Engineer: The target is a GYD family protein: MTTYIVLLNYTQQGMQKIKESPARLDAAKKAFKAMGAELKEWYLVRGQYDAIVIAEAPNDKIAAKLALSIGAKGDIRTETLRAFTEDEYREIIAGVKVEIL

The starting nanobody, numbered sequentially along its chain, is: QVQLQESGGGLVQPGGSLRLSCAASGLDLIPIAMSWYRQAPGKERELVATTIAFYDITQYADSVKGRFTISRDNAKNTVSLQMNSLKPEDTAVYYCNLEGIGGGGPYDYWGQGTQVTVSS

A model of the two together, with the target as the first chain:
């Protein structure tokens, strides 16, 4: 399972239908589960983005398919970050060799 | 009051086809998913097919892939199950399920079921 951070904005169309957003989120959670993925956390935020999602998927192809399937309706636009957990980060750093003279 | 009414069940020979239909009425919620389940005598109810609202994503049980097709008509709040190449093992009561969200939170509704019998 790979971790993703998804940065999300509502489009103009999505804002016009904002009352549907919670139902669309619940449907998205089911879509993730149907593809062996999980939408783990959702935050409505204020700033450059409108929401942040923490998700897991088996691989990048499944993550891409979910992002395209959900985004194709035109209500949101996303940027996806492939994230490393703290444990993964520690393993990566441990594998970096630095010569000290 | 939300009600689900299944139709289209019946007796069919092996290799035959049936089309089940489920009409939802009294909706005051936003549908999230519509599904077909089945239960054979002495067995646990099992998921057959799901269609997820908004995203055109469907899921099928392995035992029915390639033979069954779920579809929905959002204008009529109807879900259908096209069942082809039917086998005796498909004999069961088929139930329509709707999951949705409304003013009081999430809801889960079931139809009364329709019998499908596949035999010579």
């Amino acid at each position: 399972m790979t971790t993703y951070i998804v940065l999300l904005n509502y489009t103009q169309q999505g804002m016009q239908k904002i009352k549907e957003s919670p139902a669309r989120l619940d449907a998205a959670k089911k879509a993730f589960k149907a593809m062996g993925a999980e939408l783990k956390e959702w935050y409505l935020v204020r700033g450059q983005y409108d929401a942040i999602v923490i998700a897991e998927a088996p691989n990048d192809k499944i993550a891409a398919k979910l992002a395209l399937s959900i985004g194709a309706k035109g209500d949101i636009r996303t940027e996806t970050l492939r994230a490393f957990t703290e444990d993964e980060y520690r393993e990566i750093i441990a594998g970096v060799k630095v010569e000290i003279l | 009051q939300v009600q689900l009414q299944e139709s289209g069940g019946g007796l069919v020979q092996p290799g035959g086809s049936l089309r089940l239909s489920c009409a939802a009425s009294g909706l005051d919620l936003i549908p999230i998913a519509m599904s077909w389940y089945r239960q054979a005598p002495g067995k646990e109810r099992e998921l057959v097919a799901t269609t997820i609202a908004f995203y055109d994503i469907t899921q099928y049980a392995d035992s029915v892939k390639g033979r069954f097709t779920i579809s929905r008509d959002n204008a009529k709040n109807t879900v259908s199950l096209q069942m082809n190449s039917l086998k005796p093992e498909d004999t069961a009561v088929y139930y329509c399920n709707l999951e949705g969200i409304g003013g009081g939170g999430p809801y889960d509704y079931w139809g009364q079921g329709t019998q499908v019998t596949v035999s010579s």

Analyst: All structures and binding outcomes here are computational estimates, and none has been measured.

Engineer: What happens with Phe54 to Asp and Tyr55 to Glu in the binder's CDR2?

Analyst: The calculation strongly disfavors this mutant. In the starting design, Phe54 rests against target Ala23, Arg24 and Ala27, while Tyr55 covers Ala27, Ala28 and Ile70 and hydrogen-bonds to the Arg24 backbone. With the acids, no reliable complex emerges, probably because this largely nonpolar helical surface offers little to repay stripping water from them.

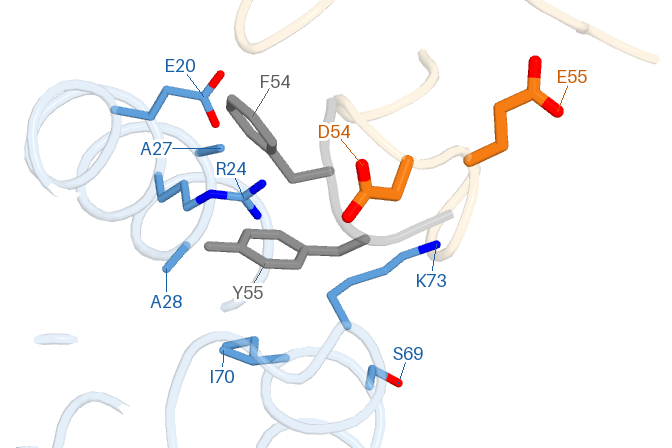
Binder changes Phe54 to Asp and Tyr55 to Glu, overlaid on the earlier pose near target Arg24, Ala27 and Ile70, with old side chains gray, new ones orange and target residues blue. Here and below, any dashes link polar atoms that lie close in one sampled model; the text counts only contacts that most of the models share.

Engineer: And Ile57 to Thr in CDR2, with Glu99 to Leu in CDR3?

Analyst: They are heavily disfavored, leaving the binding mode uncertain. In the incumbent, the best design so far, Ile57 touches target Ala31 and Glu99 forms a salt bridge with target Lys30. Threonine offers less nonpolar surface and leucine cannot pair with a charge, so either could be responsible.

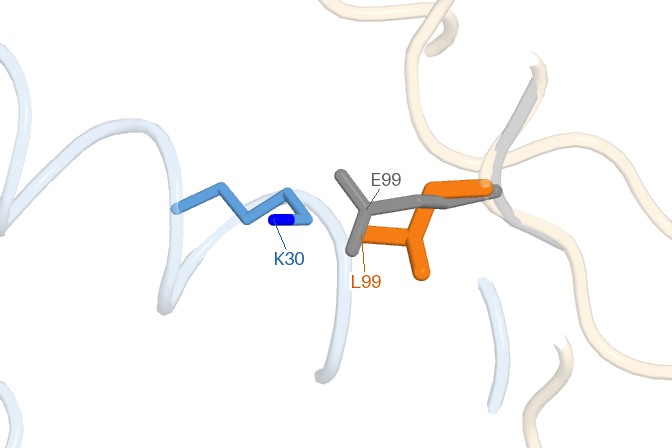
Glu99 to Leu, overlaid on the earlier pose beside target Lys30.

Engineer: What about Ile30 to Tyr, Phe54 to Gly, Tyr55 to Phe and Pro106 to Lys?

Analyst: This mutant is favored and becomes the incumbent. In CDR1, Ile30 met target Glu20 and Ala23, whereas Tyr30 lies along Lys19 and Glu20. Gly54 gives up the old ring's contacts. Phe55 loses the hydrogen bond but adds target Ala31 and Ser69 to Ala27, Ala28 and Ile70, a patch that plausibly suits a nonpolar ring. In CDR3, Lys106 forms a salt bridge with target Asp26, where proline had no steady partner.

Elsewhere, binder Ile57 gains target Met35 and binder Ile101 gains Pro22, while binder Asp56 loses its salt bridge to Lys73. No single change can claim the credit.

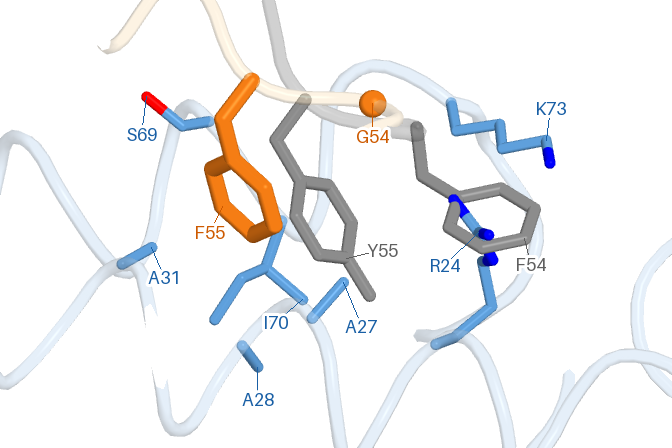
Tyr55 to Phe and Phe54 to Gly, with target Arg24, Ala27, Ala28, Ala31, Ser69 and Ile70.

Engineer: How do Ile52 to Ser and Phe55 to Ser compare, both in CDR2?

Analyst: The calculation comes down firmly against them, and cannot place the binder with confidence. Ile52 sits against target Ala27, Lys30 and Ala31, beside the patch under Phe55. Small polar serines would likely leave that nonpolar surface poorly covered.

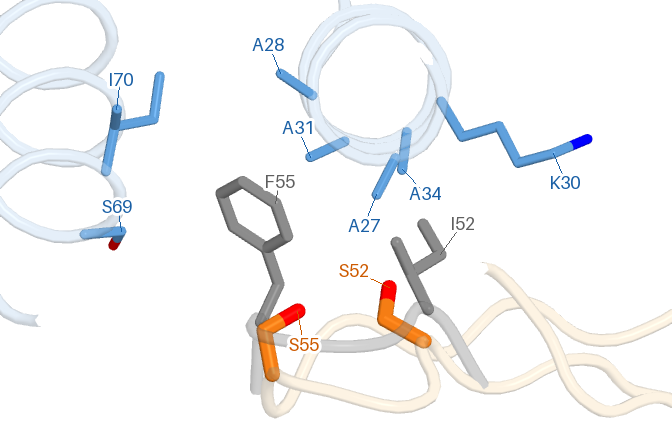
Ile52 to Ser and Phe55 to Ser, superimposed on the earlier pose near target Ala27, Ala31 and Ile70.

Engineer: Take Pro31 to Glu, Ile52 to Met, Gly54 to Asp and Phe55 to His.

Analyst: That set is strongly disfavored, with no dependable pose. Pro31 in CDR1 only grazes target Ala23 and Gly54 has no steady contact, so suspicion falls more on the residues covering target Ala27 and Ala31. Methionine is more flexible than isoleucine and histidine more polar than phenylalanine, though the new acids may also contribute.

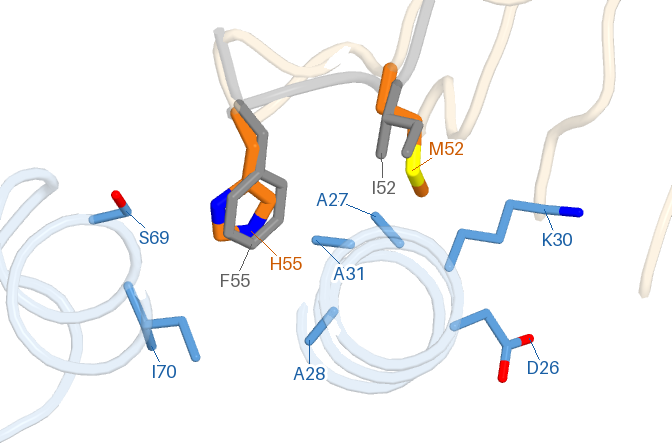
Ile52 to Met and Phe55 to His, overlaid on the earlier pose by target Ala27, Lys30, Ala31 and Ile70.

Engineer: Next come Ile52 to Gln, Ala53 to Gln, Ile101 to Trp and Lys106 to Tyr.

Analyst: These are disfavored by a wide margin, and the docking becomes uncertain. The glutamines bring polar groups to where Ile52 covers target Ala27 and Ala53 brushes it. Tryptophan may crowd the spot Ile101 occupies against target Pro22 and Ala23, and tyrosine cannot keep the salt bridge to target Asp26.

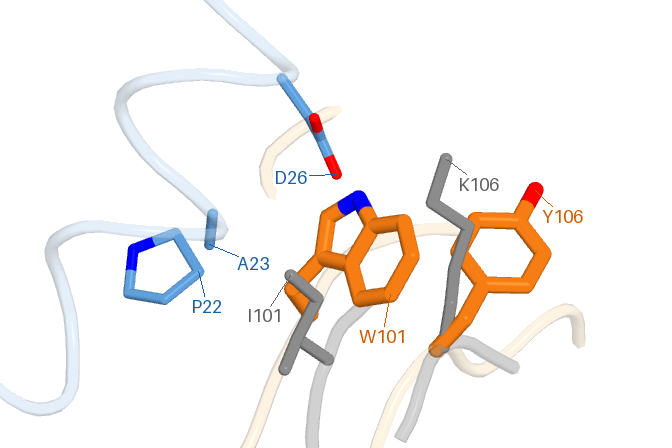
Ile101 to Trp and Lys106 to Tyr, placed on the earlier pose near target Pro22, Ala23 and Asp26.

Engineer: What do Ile52 to Val and Lys106 to Ser do?

Analyst: The calculation sharply disfavors the pair, finding no convincing complex. Valine is just one carbon smaller than the isoleucine against target Ala27, Lys30 and Ala31, so the fit there may be exacting. But serine also removes the charge that pairs with target Asp26, and the effects cannot be separated.

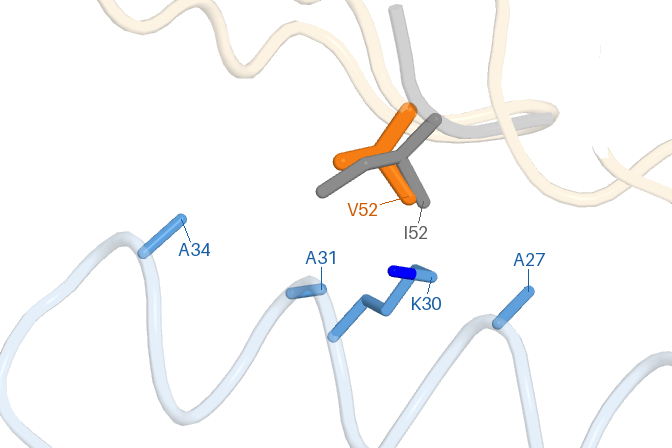
Ile52 to Val, with target Ala27, Lys30, Ala31 and Ala34.

Engineer: Consider Tyr30 to Arg, Pro31 to Val, Glu99 to Ser and Lys106 to His.

Analyst: This mutant is heavily disfavored and has no trustworthy pose. It removes the binder's charged partners for target Lys30 and Asp26, trades the ring along target Lys19 and Glu20 for a flexible cation, and frees the backbone at position 31. Losing the salt bridges is one plausible cause.

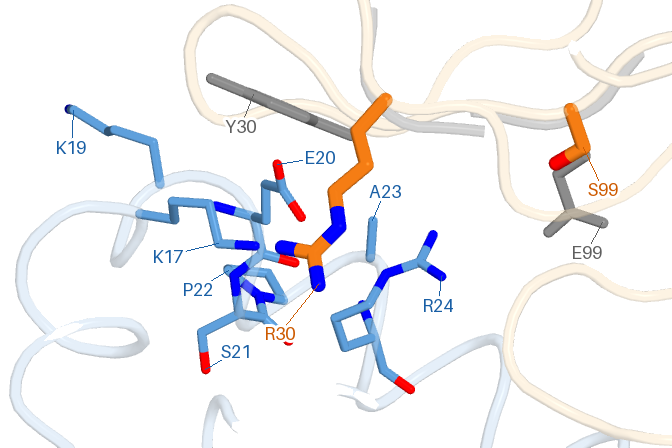
Tyr30 to Arg and Glu99 to Ser, overlaid on the earlier pose, with target Lys19, Glu20 and Ala23 among the residues drawn.

Engineer: How about Tyr30 to Ile, Ala53 to Val, Glu99 to Asp and Lys106 to Pro?

Analyst: Strongly disfavored, with the binder's placement unresolved. Ile30 and Pro106 restore starting residues, giving up the ring on target Lys19 and the bridge to Asp26. Valine adds bulk near target Ala27, and aspartate, though still negative, may be too short to reach target Lys30.

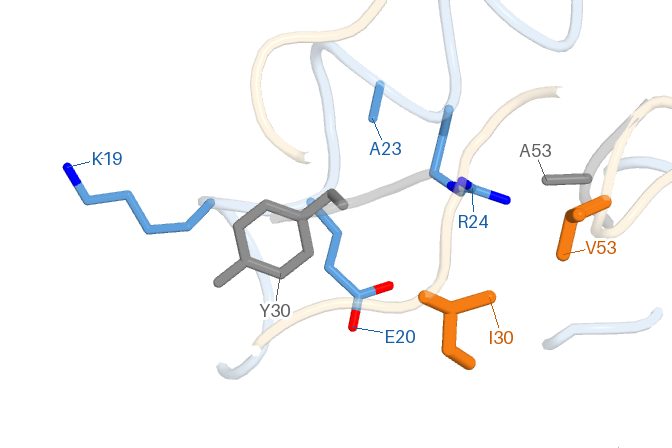
Tyr30 to Ile and Ala53 to Val, superimposed on the earlier pose near target Lys19, Glu20, Ala23 and Arg24.

Engineer: And Pro31 to Ile, Ile101 to Asp, Gly102 to Arg and Tyr107 to Lys?

Analyst: The calculation rates this about level with the incumbent, which stays. Asp101 keeps target Ala23 but loses Pro22 and sits near the like-charged Asp26, whose bridge to binder Lys106 disappears. Ile31 loses proline's faint contact, and positions 102 and 107 have no steady partner before or after. That bridge thus seems dispensable here.

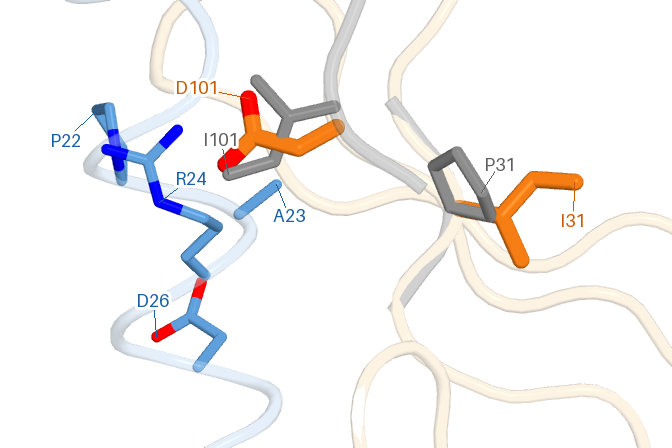
Ile101 to Asp and Pro31 to Ile, with target Pro22, Ala23, Arg24 and Asp26.

Engineer: Where do Tyr30 to Asp and Phe55 to Pro land?

Analyst: They are disfavored by a large margin, and no credible pose remains. Aspartate puts a negative charge where the ring met target Glu20. Proline constrains CDR2 and probably cannot span the patch from target Ala27 to Ile70 as phenylalanine does.

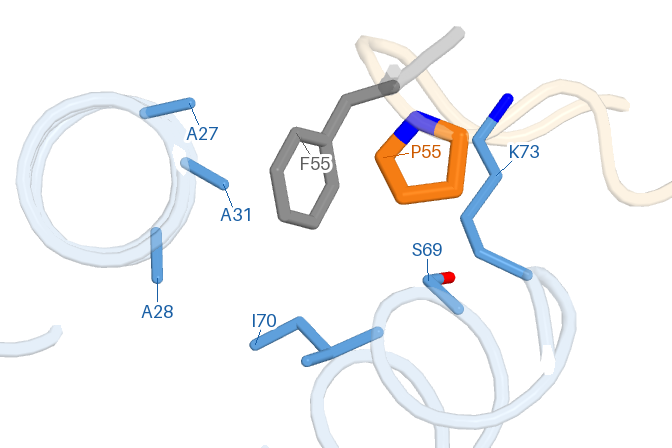
Phe55 to Pro, with target Ala27, Ala28, Ala31, Ser69 and Ile70.

Engineer: What about Phe55 to Tyr with Glu99 to Asp?

Analyst: The calculation strongly disfavors them and settles on no clear binding mode. Tyrosine occupied the target's Ala27, Ala28 and Ile70 patch in the starting design, which points toward the shortened acid missing target Lys30. Still, the added hydroxyl may fit less well now that position 54 is glycine.

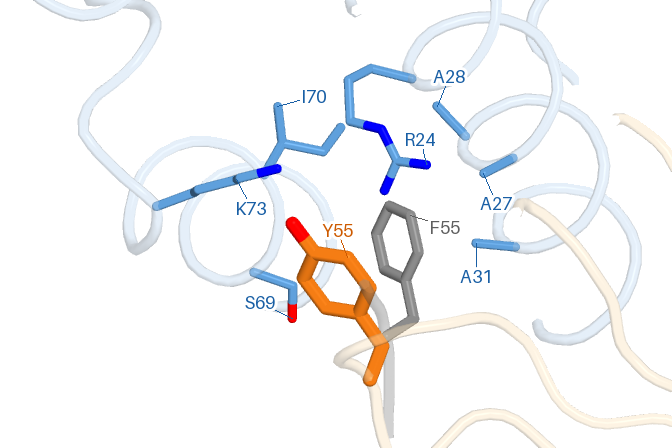
Phe55 to Tyr, overlaid on the earlier pose near target Arg24, Ala27, Ala28 and Ile70.

Engineer: Then Tyr30 to Ile, Pro31 to Tyr, Asp56 to Ala and Glu99 to Asp?

Analyst: This combination is also heavily disfavored, its pose uncertain. Asp56 has no steady contact to lose, but the CDR1 changes reshape the loop facing target Lys19, Glu20 and Ala23. Every mutant with Asp99 so far fares badly, consistent with target Lys30 needing glutamate's reach, although that change never appears alone.

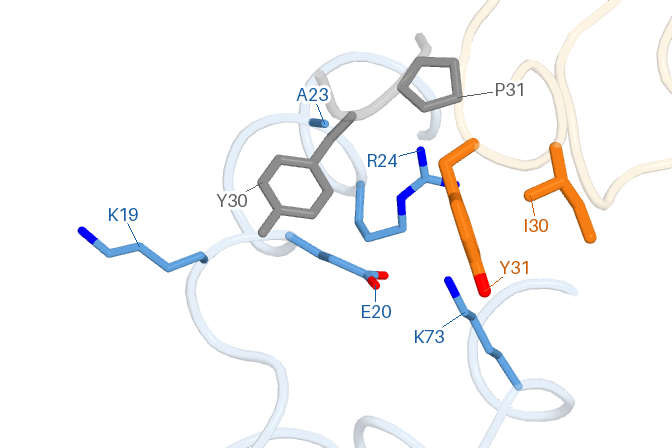
Tyr30 to Ile and Pro31 to Tyr, placed on the earlier pose by target Lys19, Glu20 and Ala23.

Engineer: Suppose the changes are Ile101 to Asp and Gly102 to Arg.

Analyst: The calculation favors this pair, making it the incumbent. Asp101 keeps isoleucine's contacts with target Pro22 and Ala23 but lies close to the negative Asp26, and binder Lys106 loses its bridge there. Arg102, like the glycine, has no steady partner. The contacts do not explain the gain. Since the same pair only breaks even alongside Ile31 and Lys107, those two together appear to carry a cost.

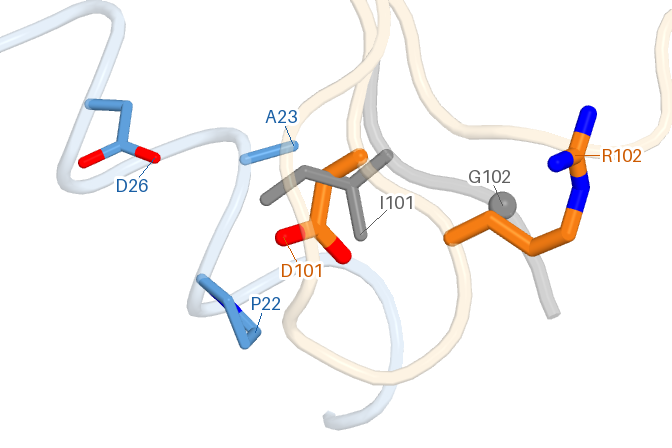
Ile101 to Asp and Gly102 to Arg, with target Pro22, Ala23 and Asp26.

Engineer: How do Pro31 to Ala and Ile52 to Leu fare?

Analyst: They are sharply disfavored, with no reliable complex. Pro31 only skims target Ala23, and an earlier mutant keeps its pose without it, so position 52 is the likelier cause. Leucine matches isoleucine's size but branches differently, which may spoil the fit against target Ala27, Lys30 and Ala31.

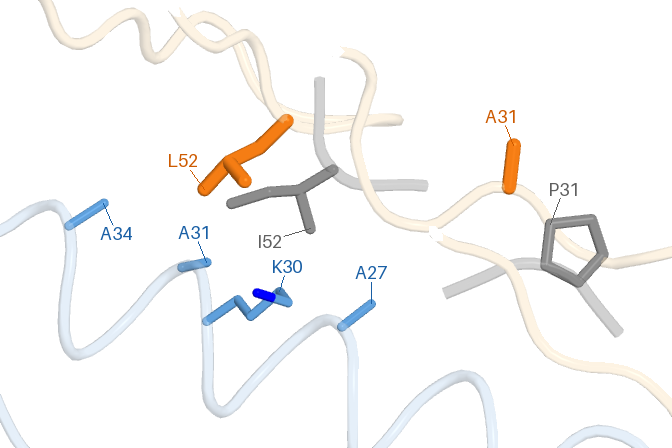
Ile52 to Leu and Pro31 to Ala, with target Ala27, Lys30, Ala31 and Ala34.

Engineer: And Tyr30 to Ser with Asp101 to Met?

Analyst: This one is disfavored, though less severely. Tyr30 lies along target Lys19, Glu20 and Ala23, whereas serine only brushes the latter two. Met101 keeps target Pro22 and Ala23 and removes the like charge near Asp26, whose bridge to binder Lys106 returns. The lost ring may outweigh that, but methionine could also undo some of the previous gain.

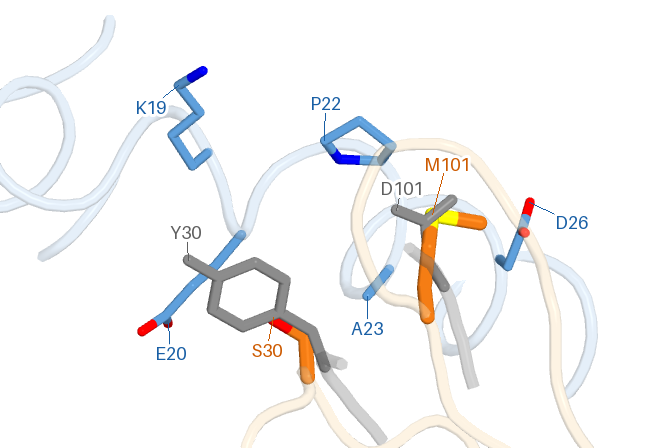
Tyr30 to Ser and Asp101 to Met, with target Lys19, Glu20, Pro22, Ala23 and Asp26.

Engineer: What about Gly103 to Asp and Tyr107 to Glu in CDR3?

Analyst: The calculation favors them, and both are carried forward. Gly103 had no steady contact, while Asp103 forms a salt bridge with target Lys19. Position 107 has no steady partner with either residue. The new bridge is the likely reason, though it is not isolated from the other change.

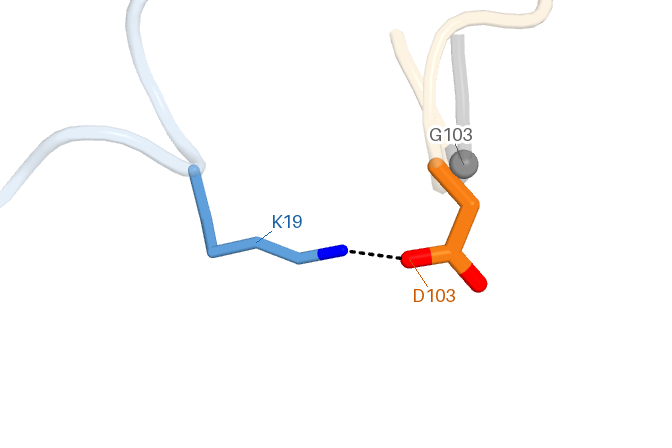
Gly103 to Asp beside target Lys19.

Engineer: Which design is best overall?

Analyst: That last mutant, which is strongly favored over the start and has a confidently predicted interface. It carries Tyr30, Gly54, Phe55, Asp101, Arg102, Asp103, Lys106 and Glu107: QVQLQESGGGLVQPGGSLRLSCAASGLDLYPIAMSWYRQAPGKERELVATTIAGFDITQYADSVKGRFTISRDNAKNTVSLQMNSLKPEDTAVYYCNLEGDRDGGKEDYWGQGTQVTVSS

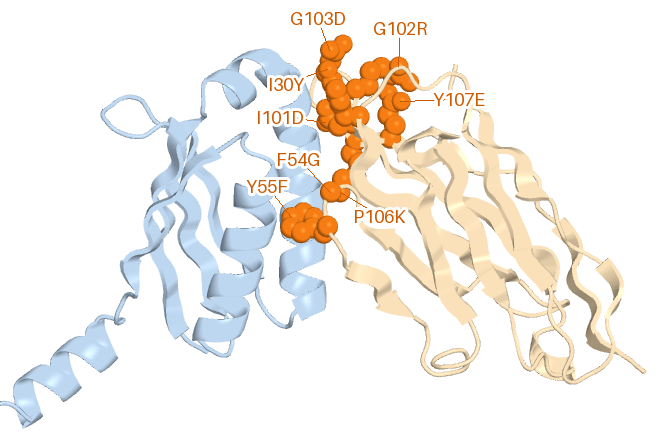
The whole final complex, with the target pale blue, the binder pale orange and side chains that differ from the start as orange spheres.

Engineer: What does this target want from a binder?

Analyst: The predictions favor close nonpolar cover for its alanine-rich helical face: binder Ile52 against target Ala27 and Lys30, and Phe55 across Ala27, Ala28, Ala31, Ser69 and Ile70. Binder Ile32, Ala33, Ile57 and Gln59 extend that cover, Ala53 makes a backbone hydrogen bond to target Arg24, and Tyr30 supplies a broad ring along target Lys19, Glu20 and Ala23.

They also favor acids that reach the target's lysines, with binder Glu99 on Lys30 and Asp103 on Lys19. Binder Asp101 is accommodated against target Pro22 and Ala23, and a bridge to target Asp26 appears optional.

The predictions argue against replacing Ile52 even with similar residues, putting polar side chains or proline at 55, shortening or neutralizing Glu99, and shrinking Tyr30. Each warning is an inference, since those changes always come with others.